# Interface mutations in a minibinder against a Mucispirillum response regulator

The starting design was an 84-residue helical minibinder that lay against a response regulator from Mucispirillum, possibly a single domain of that protein. All structures, and all gains, losses and ties in binding, were computed rather than measured.

Target: MEAKKILVITNDDDVFAKLHFEFDANKYMLQRVSNPLLSVEVLNNNDYYAVVADLSMKEIYMVDMLNNIGFIHTNMPVVLLSSNITADDILLTYEFGFLEILPKDYKKGEVRKLIEEAVVNK

Starting design: MSEEERRRRRRRRRRFIARLSSGGSDRLFRRLFEHFKGNPDEVEDFVERIEKRFKDDDDEADDLIFNFFKKLVKLIIEEAKDDD

The two are predicted to dock like this:
Amino acid sequence: MEAKKILVITNDDDVFAKLHFEFDANKYMLQRVSNPLLSVEVLNNNDYYAVVADLSMKEIYMVDMLNNIGFIHTNMPVVLLSSNITADDILLTYEFGFLEILPKDYKKGEVRKLIEEAVVNK
Amino acid sequence: MSEEERRRRRRRRRRFIARLSSGGSDRLFRRLFEHFKGNPDEVEDFVERIEKRFKDDDDEADDLIFNFFKKLVKLIIEEAKDDD
């Protein structure tokens, strides 16, 4: 009966809807946050199975939020999404210890598969 | 450069080195290599940014990071020659 909580940090309704379709509601509970500062607070007060963070949000505290996640939540899978992935974005993903960075038009199921595989392989 | 920014840079660098040492280097290498195959024009600018980012530090950790990127660049250049 334990739904696995996924935190989704995005202000894009299509991103959230796509992820919601991808994760089985009988197994997962998706929670959306669209503010990087609130994301830090929510992560400090709750346990999440994984995080999906949308870099296309042009919020002033996005880098600080990502650094906080990577520093404090070292065993929690994190997947980044972006509308324009650069080599610098890939490097930052690895520097923070995140699983992967994918385009926002990623193939349905790819995010769920990455997260599930990361948990099994730990 | 602010003191806070220098502290963040040192922390990121230490975490990156730890991940490279724990076996993450092959995954990062393959991911960047795949990216540059699809985006070859990014290579020179990326290398210049990496060289600038790590050139100012005088410790052994920077040598490890720099050598990783030198190897990556060498292999990307060799792949470009083989496509001719």

Binder helices 1 to 3 made most of the contacts. Hydrophobic side chains covered the target's Ala87, Ile90, Leu91 and Tyr94, while arginines reached its Asp64, Asp88, Glu95 and Glu100 and the backbone nearby. Each trial mutated the current lead. Below, mutated positions belong to the binder and their contact partners to the target.

## Helix 2 and its neighbors

Trial 1 introduced His35Tyr/Phe36Leu/Asp45Gly. His35 had touched Thr86, Ala87 and Ile90 and hydrogen-bonded to the Ala87 backbone, Phe36 had rested on Ala87, and Asp45 had no stable partner. The variant was predicted to bind more strongly than the start and became the current lead. Tyr35 covered Thr86 and Ala87, Leu36 only grazed Ala87, and Gly45 made no contact. The binder also shifted, and the local contacts did not explain the gain.

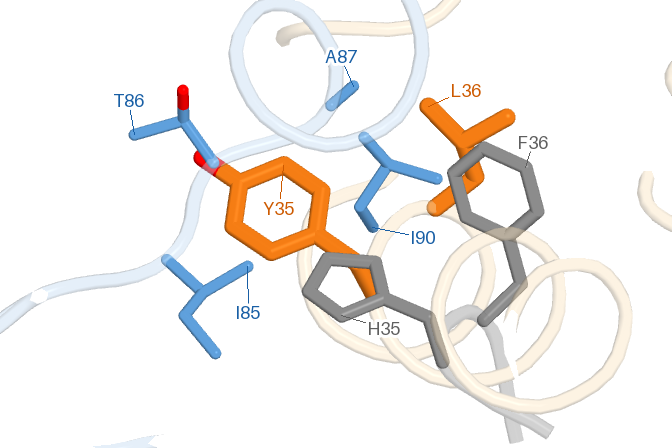
His35Tyr/Phe36Leu near the target's Thr86, Ala87 and Ile90, with old side chains gray, new ones orange and target residues blue. In every panel, a dashed line is a polar contact in that particular model; the discussion ignores those that don't recur across predictions.

Trial 2 tested Arg19Leu/Gly24Arg/Glu34Asp. Arg19 had by then engaged Tyr94, Glu100 and the backbone of Phe98 and Leu99; Gly24 and Glu34 had no steady partners. The mutations tightened the predicted hold on the target and were carried forward. In a shifted pose, Leu19 stayed on Tyr94, while Arg24 joined it there and took over the backbone hydrogen bonds. Sharing these roles may have enclosed the aromatic ring better.

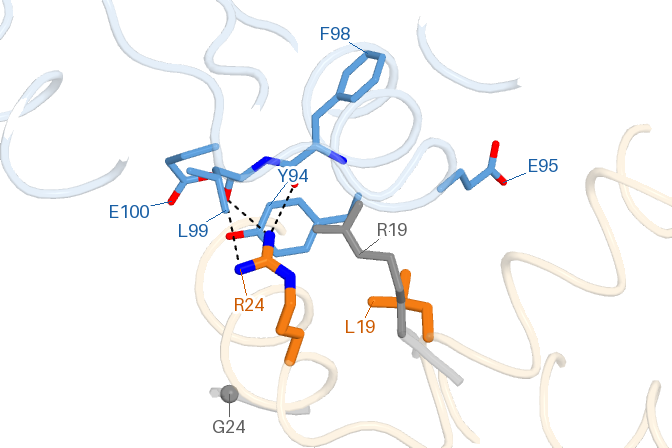
Arg19Leu/Gly24Arg near the target's Tyr94, Phe98 and Leu99, with the old binder superposed on the new pose.

Trial 3 made Arg15Lys/Arg24Asn/Arg49Tyr. Arg15 had lain against Glu95 and Phe96, Arg24 against Tyr94 and the Phe98–Leu99 backbone, and Arg49 had paired with Asp88. Predicted affinity was lower afterward. Lys15 and Asn24 made only glancing contacts, and Tyr49 touched Asp88 without a salt bridge. The loss of arginine's reach and hydrogen-bond donors probably contributed.

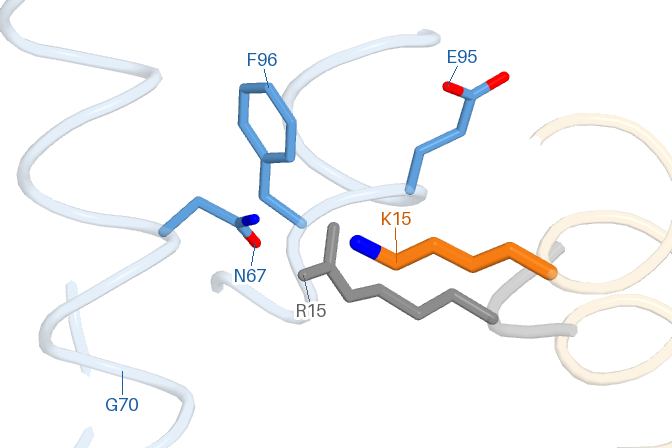
Arg15Lys beside the target's Asn67, Glu95 and Phe96.

## The hydrophobic patch and its acidic rim

Trial 4 combined Phe16Tyr/Leu32Tyr/Phe46Met. Phe16 had contacted Leu91 and Glu95, Leu32 had covered Ala87 and Ile90, and Phe46 had met Ala87 and Asp88. In modelled binding, this was a large step backward. The binder adopted a different pose, with Tyr16 on Tyr94, Tyr32 on Ile90, and Met46 on Ala87, Ile90 and Leu91. The added bulk and hydroxyl groups may have suited this nonpolar patch poorly.

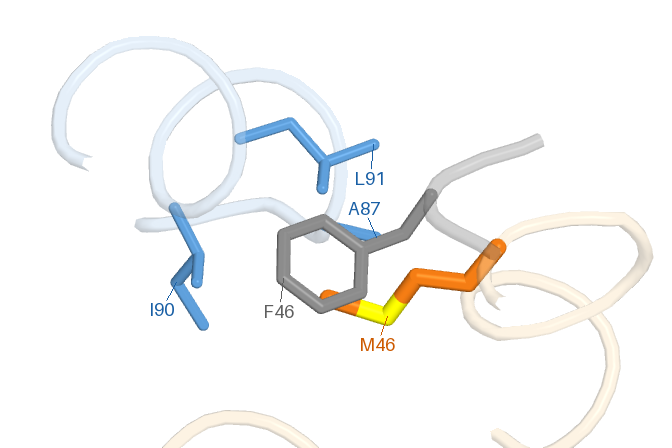
Phe46Met near the target's Ala87, Ile90 and Leu91, with the old binder superposed on the new pose.

Trial 5 introduced Arg15Val/Arg31Trp/Arg53Gln. Arg15 had touched Glu95 and Phe96. Arg31 had lain across Ile90 and Tyr94, bonding to Glu100 and the Ile101 backbone, and Arg53 had touched Leu91 and paired with Glu95. The variant was predicted to bind far less strongly than the current lead. No reliable pose emerged, possibly because so much positive charge had been removed opposite an acidic surface.

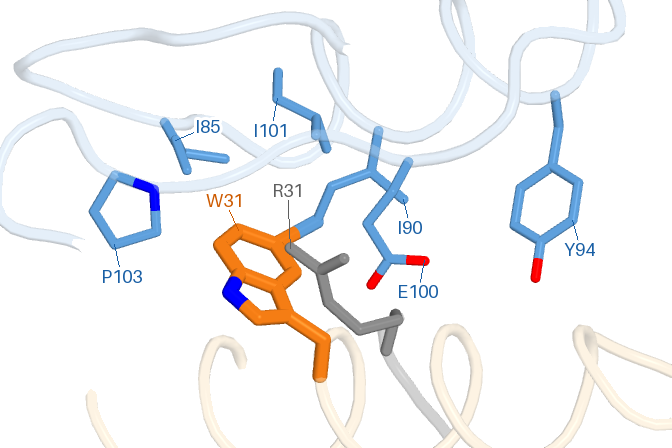
Arg31Trp near the target's Ile90, Tyr94, Glu100 and Ile101.

Trial 6 altered helix 3 with Arg49Glu/Arg53Leu/Phe54Gln. The arginines had formed salt bridges with Asp88 and Glu95, respectively, and Phe54 had brushed Glu95. These mutations loosened the computed hold. None of the replacements kept a stable contact. Although the binder's Arg12 picked up Asp88, this apparently did not make up for the lost pairings.

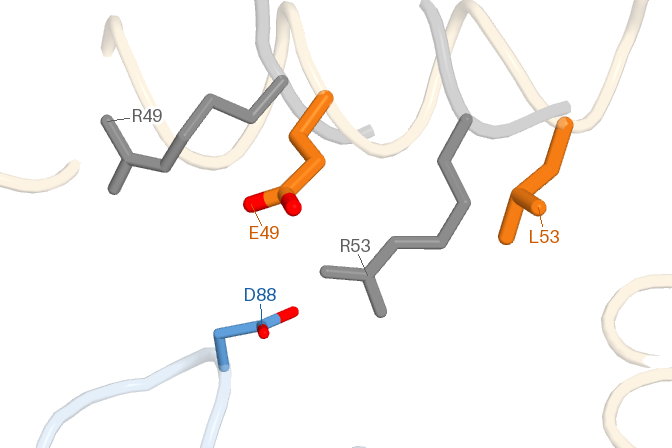
Arg49Glu/Arg53Leu near the target's Asp88, with the old binder superposed on the new pose.

Trial 7 tested Arg24Leu/Ile50Trp/Arg53Asn. Arg24 had engaged Tyr94 and the Phe98–Leu99 backbone, Ile50 had grazed Leu91, and Arg53 had met Leu91 and Glu95. Afterward, the expected affinity was lower. All three positions lost touch with the target. A leucine side chain cannot donate hydrogen bonds, which was one plausible cause.

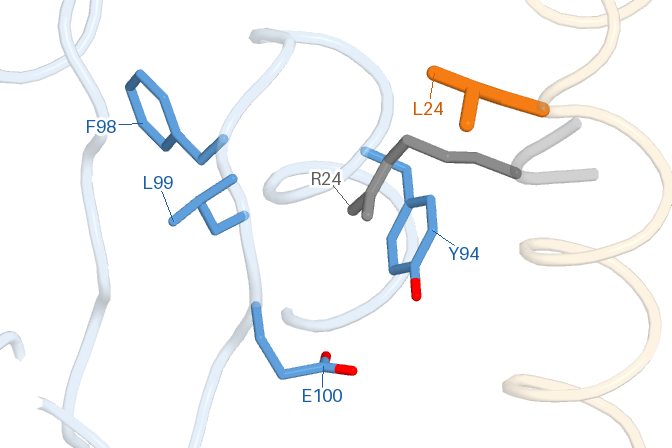
Arg24Leu beside the target's Tyr94, Phe98 and Leu99.

## Around the target's Tyr94, Glu100 and Leu91

Trial 8 made Phe16Leu/Arg27Lys/Arg31Leu. Phe16 had rested on Leu91 and Glu95. Both arginines had contacted Tyr94 and Glu100, with Arg31 also reaching Ile90 and the Ile101 backbone. For predicted binding, the combination was a setback. Lys27 kept its salt bridge, but Leu31 retained only packing on Ile90 and Tyr94, and Leu16 made scant contact. The changes at 16 and 31 were thus the likelier causes.

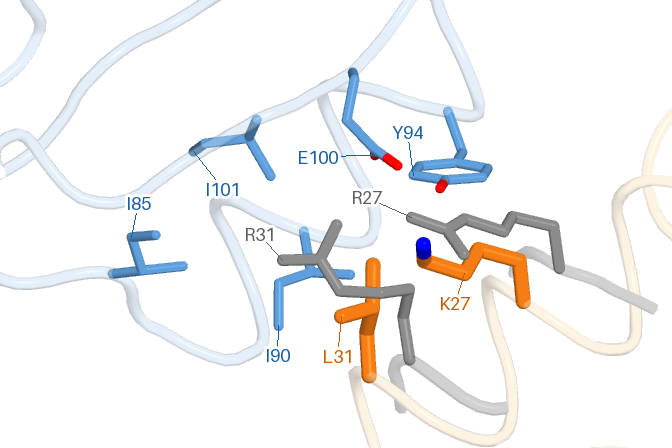
Arg27Lys/Arg31Leu near the target's Ile90, Tyr94 and Glu100.

Trial 9 introduced Arg27Lys/Arg31Lys/Lys70Glu, replacing the same two arginines at Tyr94 and Glu100, and a lysine with no steady partner. The variant was predicted to bind about as strongly as the current lead, which was retained. Both new lysines touched Tyr94 and paired with Glu100, although the Ile101 hydrogen bond disappeared. A long, positively charged side chain seemed sufficient here.

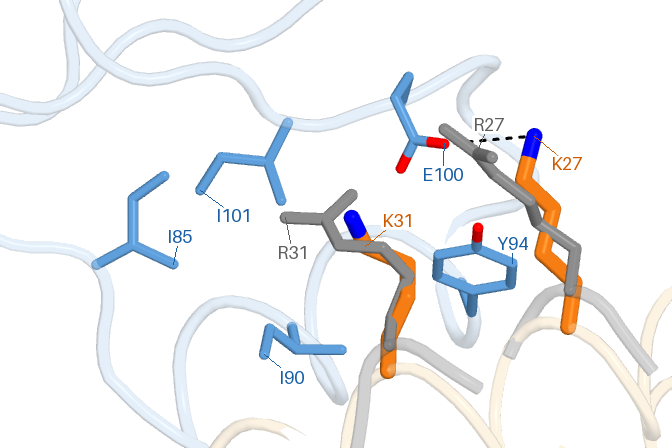
Arg27Lys/Arg31Lys near the target's Tyr94, Glu100 and Ile101.

Trial 10 tested Ile17Val/Ser25Gly/Ile50Thr. Only Ile50 had reached the target, lightly touching Leu91. The mutations left the modelled hold tighter, and the variant became the current lead. Thr50 settled against Leu91 and the binder's Phe54 against Glu95, while Arg53 lost its salt bridge to Glu95. Smaller side chains may have allowed closer seating, but no single mutation could be credited.

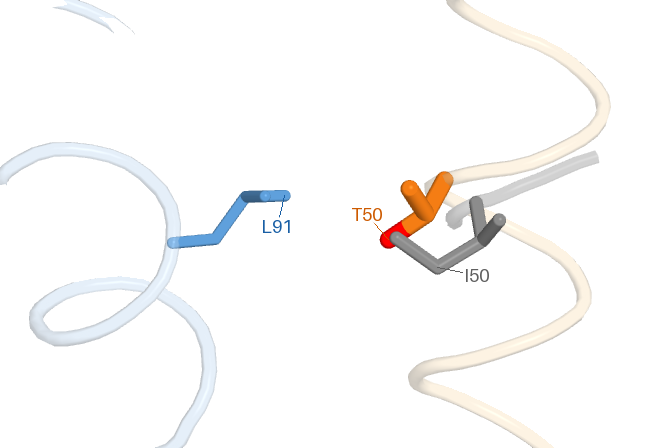
Ile50Thr beside the target's Leu91.

Trial 11 combined Leu19Tyr/Arg27Tyr/Arg31Tyr. All three original residues had touched Tyr94, both arginines had paired with Glu100, and Arg31 had bonded to the Ile101 backbone. Predicted affinity fell sharply. The tyrosines still contacted Tyr94, and hydrogen bonds to Glu100 and Ile101 were present, but both salt bridges vanished. The binder's Arg24 also lost Tyr94 and Phe98. Neutral rings apparently substituted poorly for charge and may have crowded the site.

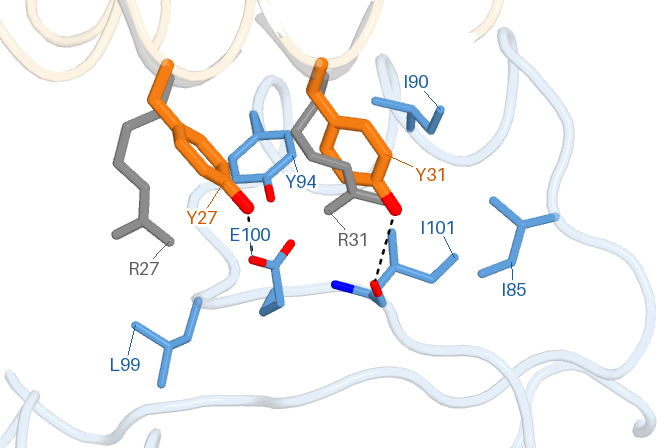
Arg27Tyr/Arg31Tyr near the target's Tyr94, Glu100 and Ile101.

Trial 12 made Arg9Gln/Ala18Lys/Arg27Lys. Of these positions, only Arg27 had steady partners, Tyr94 and Glu100. In computed binding, this was neither a clear gain nor a loss, and the current lead stood. Lys27 preserved both contacts, again suggesting that either basic residue would serve, while Gln9 and Lys18 stayed off the target.

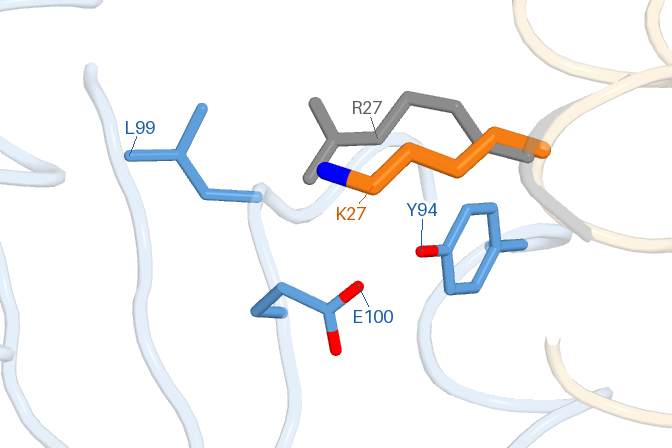
Arg27Lys beside the target's Tyr94 and Glu100.

## The edges of the interface

Trial 13 introduced Arg24Gln/Arg31Lys/Tyr35His. Arg24 had engaged Tyr94 and the Phe98–Leu99 loop, Arg31 had reached Tyr94, Glu100 and Ile101, and Tyr35 had covered Thr86, Ala87 and Ile90. The variant was expected to bind less strongly than the current lead. Gln24 merely skimmed Tyr94, whereas Lys31 kept the salt bridge and His35 regained its Ala87 backbone bond. Because Lys31 had been tolerated earlier, suspicion fell on position 24, although undoing Tyr35 could also have mattered.

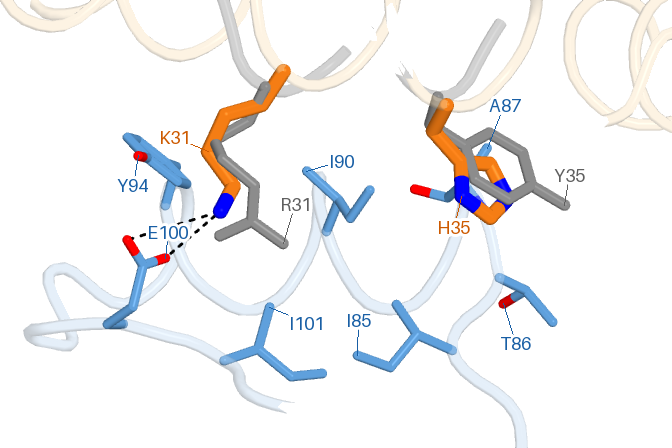
Arg31Lys/Tyr35His near the target's Ala87, Ile90 and Glu100.

Trial 14 tested Arg15Gln/Leu32Met/Phe54Trp. Arg15 had lain on Phe71 and Phe96 and bonded to the Phe96 backbone, Leu32 had covered Ala87 and Ile90, and Phe54 had touched Glu95. The mutations weakened the predicted hold. Met32 and Trp54 kept their predecessors' partners, but Gln15 had none, which pointed tentatively to position 15.

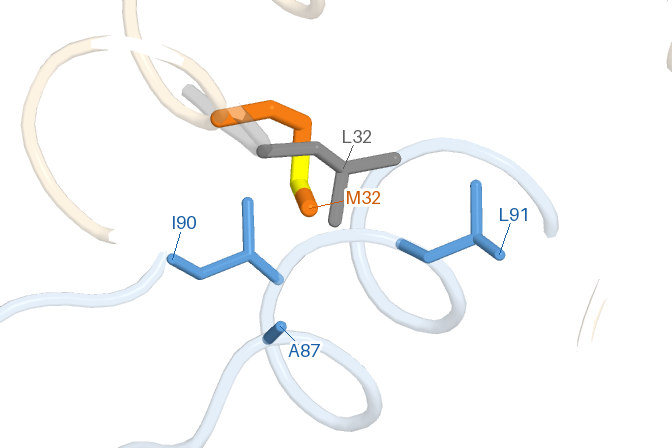
Leu32Met near the target's Ala87, Ile90 and Leu91.

Trial 15 made Arg12Gln/Arg31Ile/Arg53Glu. Arg12 and Arg53 had only brushed Glu95 and Leu91, respectively, while Arg31 had engaged Tyr94, Glu100 and Ile101. Modelled affinity was much lower afterward, and the binder could not be placed with confidence. Isoleucine cannot pair with Glu100, and the more negative charge may also have disfavored the target's acidic rim.

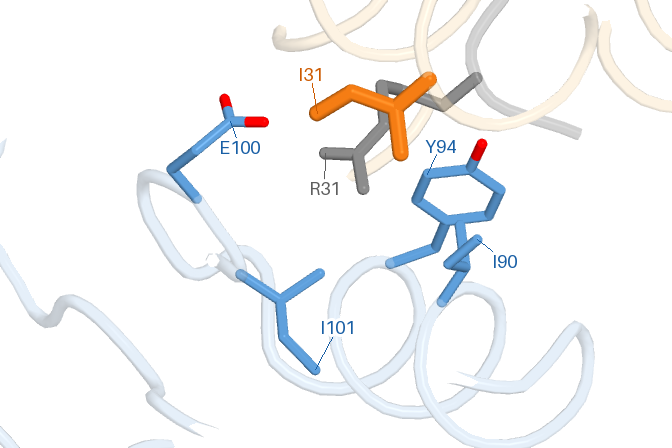
Arg31Ile near the target's Tyr94, Glu100 and Ile101.

Trial 16 combined Arg15His/Arg31Glu/Arg53His. Arg15 had contacted Phe71 and Phe96, Arg31 had met Tyr94, Glu100 and Ile101, and Arg53 had grazed Leu91. This was a step backward in predicted binding. His53 and Glu31 formed hydrogen bonds to Glu95 and Tyr94, respectively, but His15 lost contact and Glu31 sat close to Glu100, probably replacing attraction with repulsion.

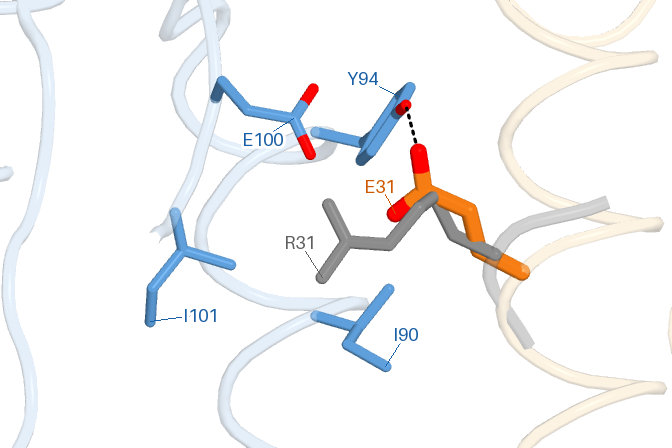
Arg31Glu near the target's Ile90, Tyr94 and Glu100.

## The resulting interface

The best design overall came from trial 10 and also carried the mutations of trials 1 and 2. It was predicted to bind far better than the start, with a confidently modelled interface.

Final design: MSEEERRRRRRRRRRFVALLSSGRGDRLFRRLFDYLKGNPDEVEGFVERTEKRFKDDDDEADDLIFNFFKKLVKLIIEEAKDDD

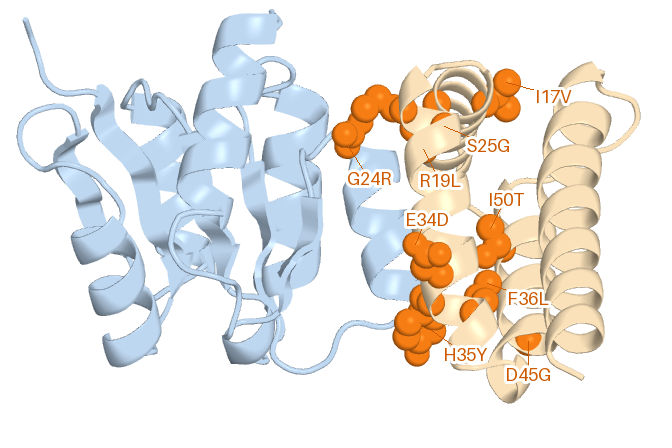
The final complex, with the target pale blue, the binder pale orange and side chains differing from the start as orange spheres.

The predictions favored a hydrophobic center bordered by positive charge. Binder residues Phe16, Leu19, Leu28, Leu32, Tyr35, Phe46 and Thr50 covered the target's Ala87, Ile90, Leu91 and Tyr94, with Phe54 beside Glu95. Around them, the models preferred arginine at binder position 24, for Tyr94 and the Phe98–Leu99 backbone, and at 15, for Phe71 and Phe96. Positions 27 and 31 called for arginine or lysine opposite Glu100, and Arg49 complemented Asp88.

Because mutations were always tested in groups, these assignments remained inferences. The predictions argued against replacing Arg15 or Arg24, placing neutral or acidic residues at 31, introducing tyrosines together at 16 and 32, and stripping several positive charges from the side facing the target's acidic rim.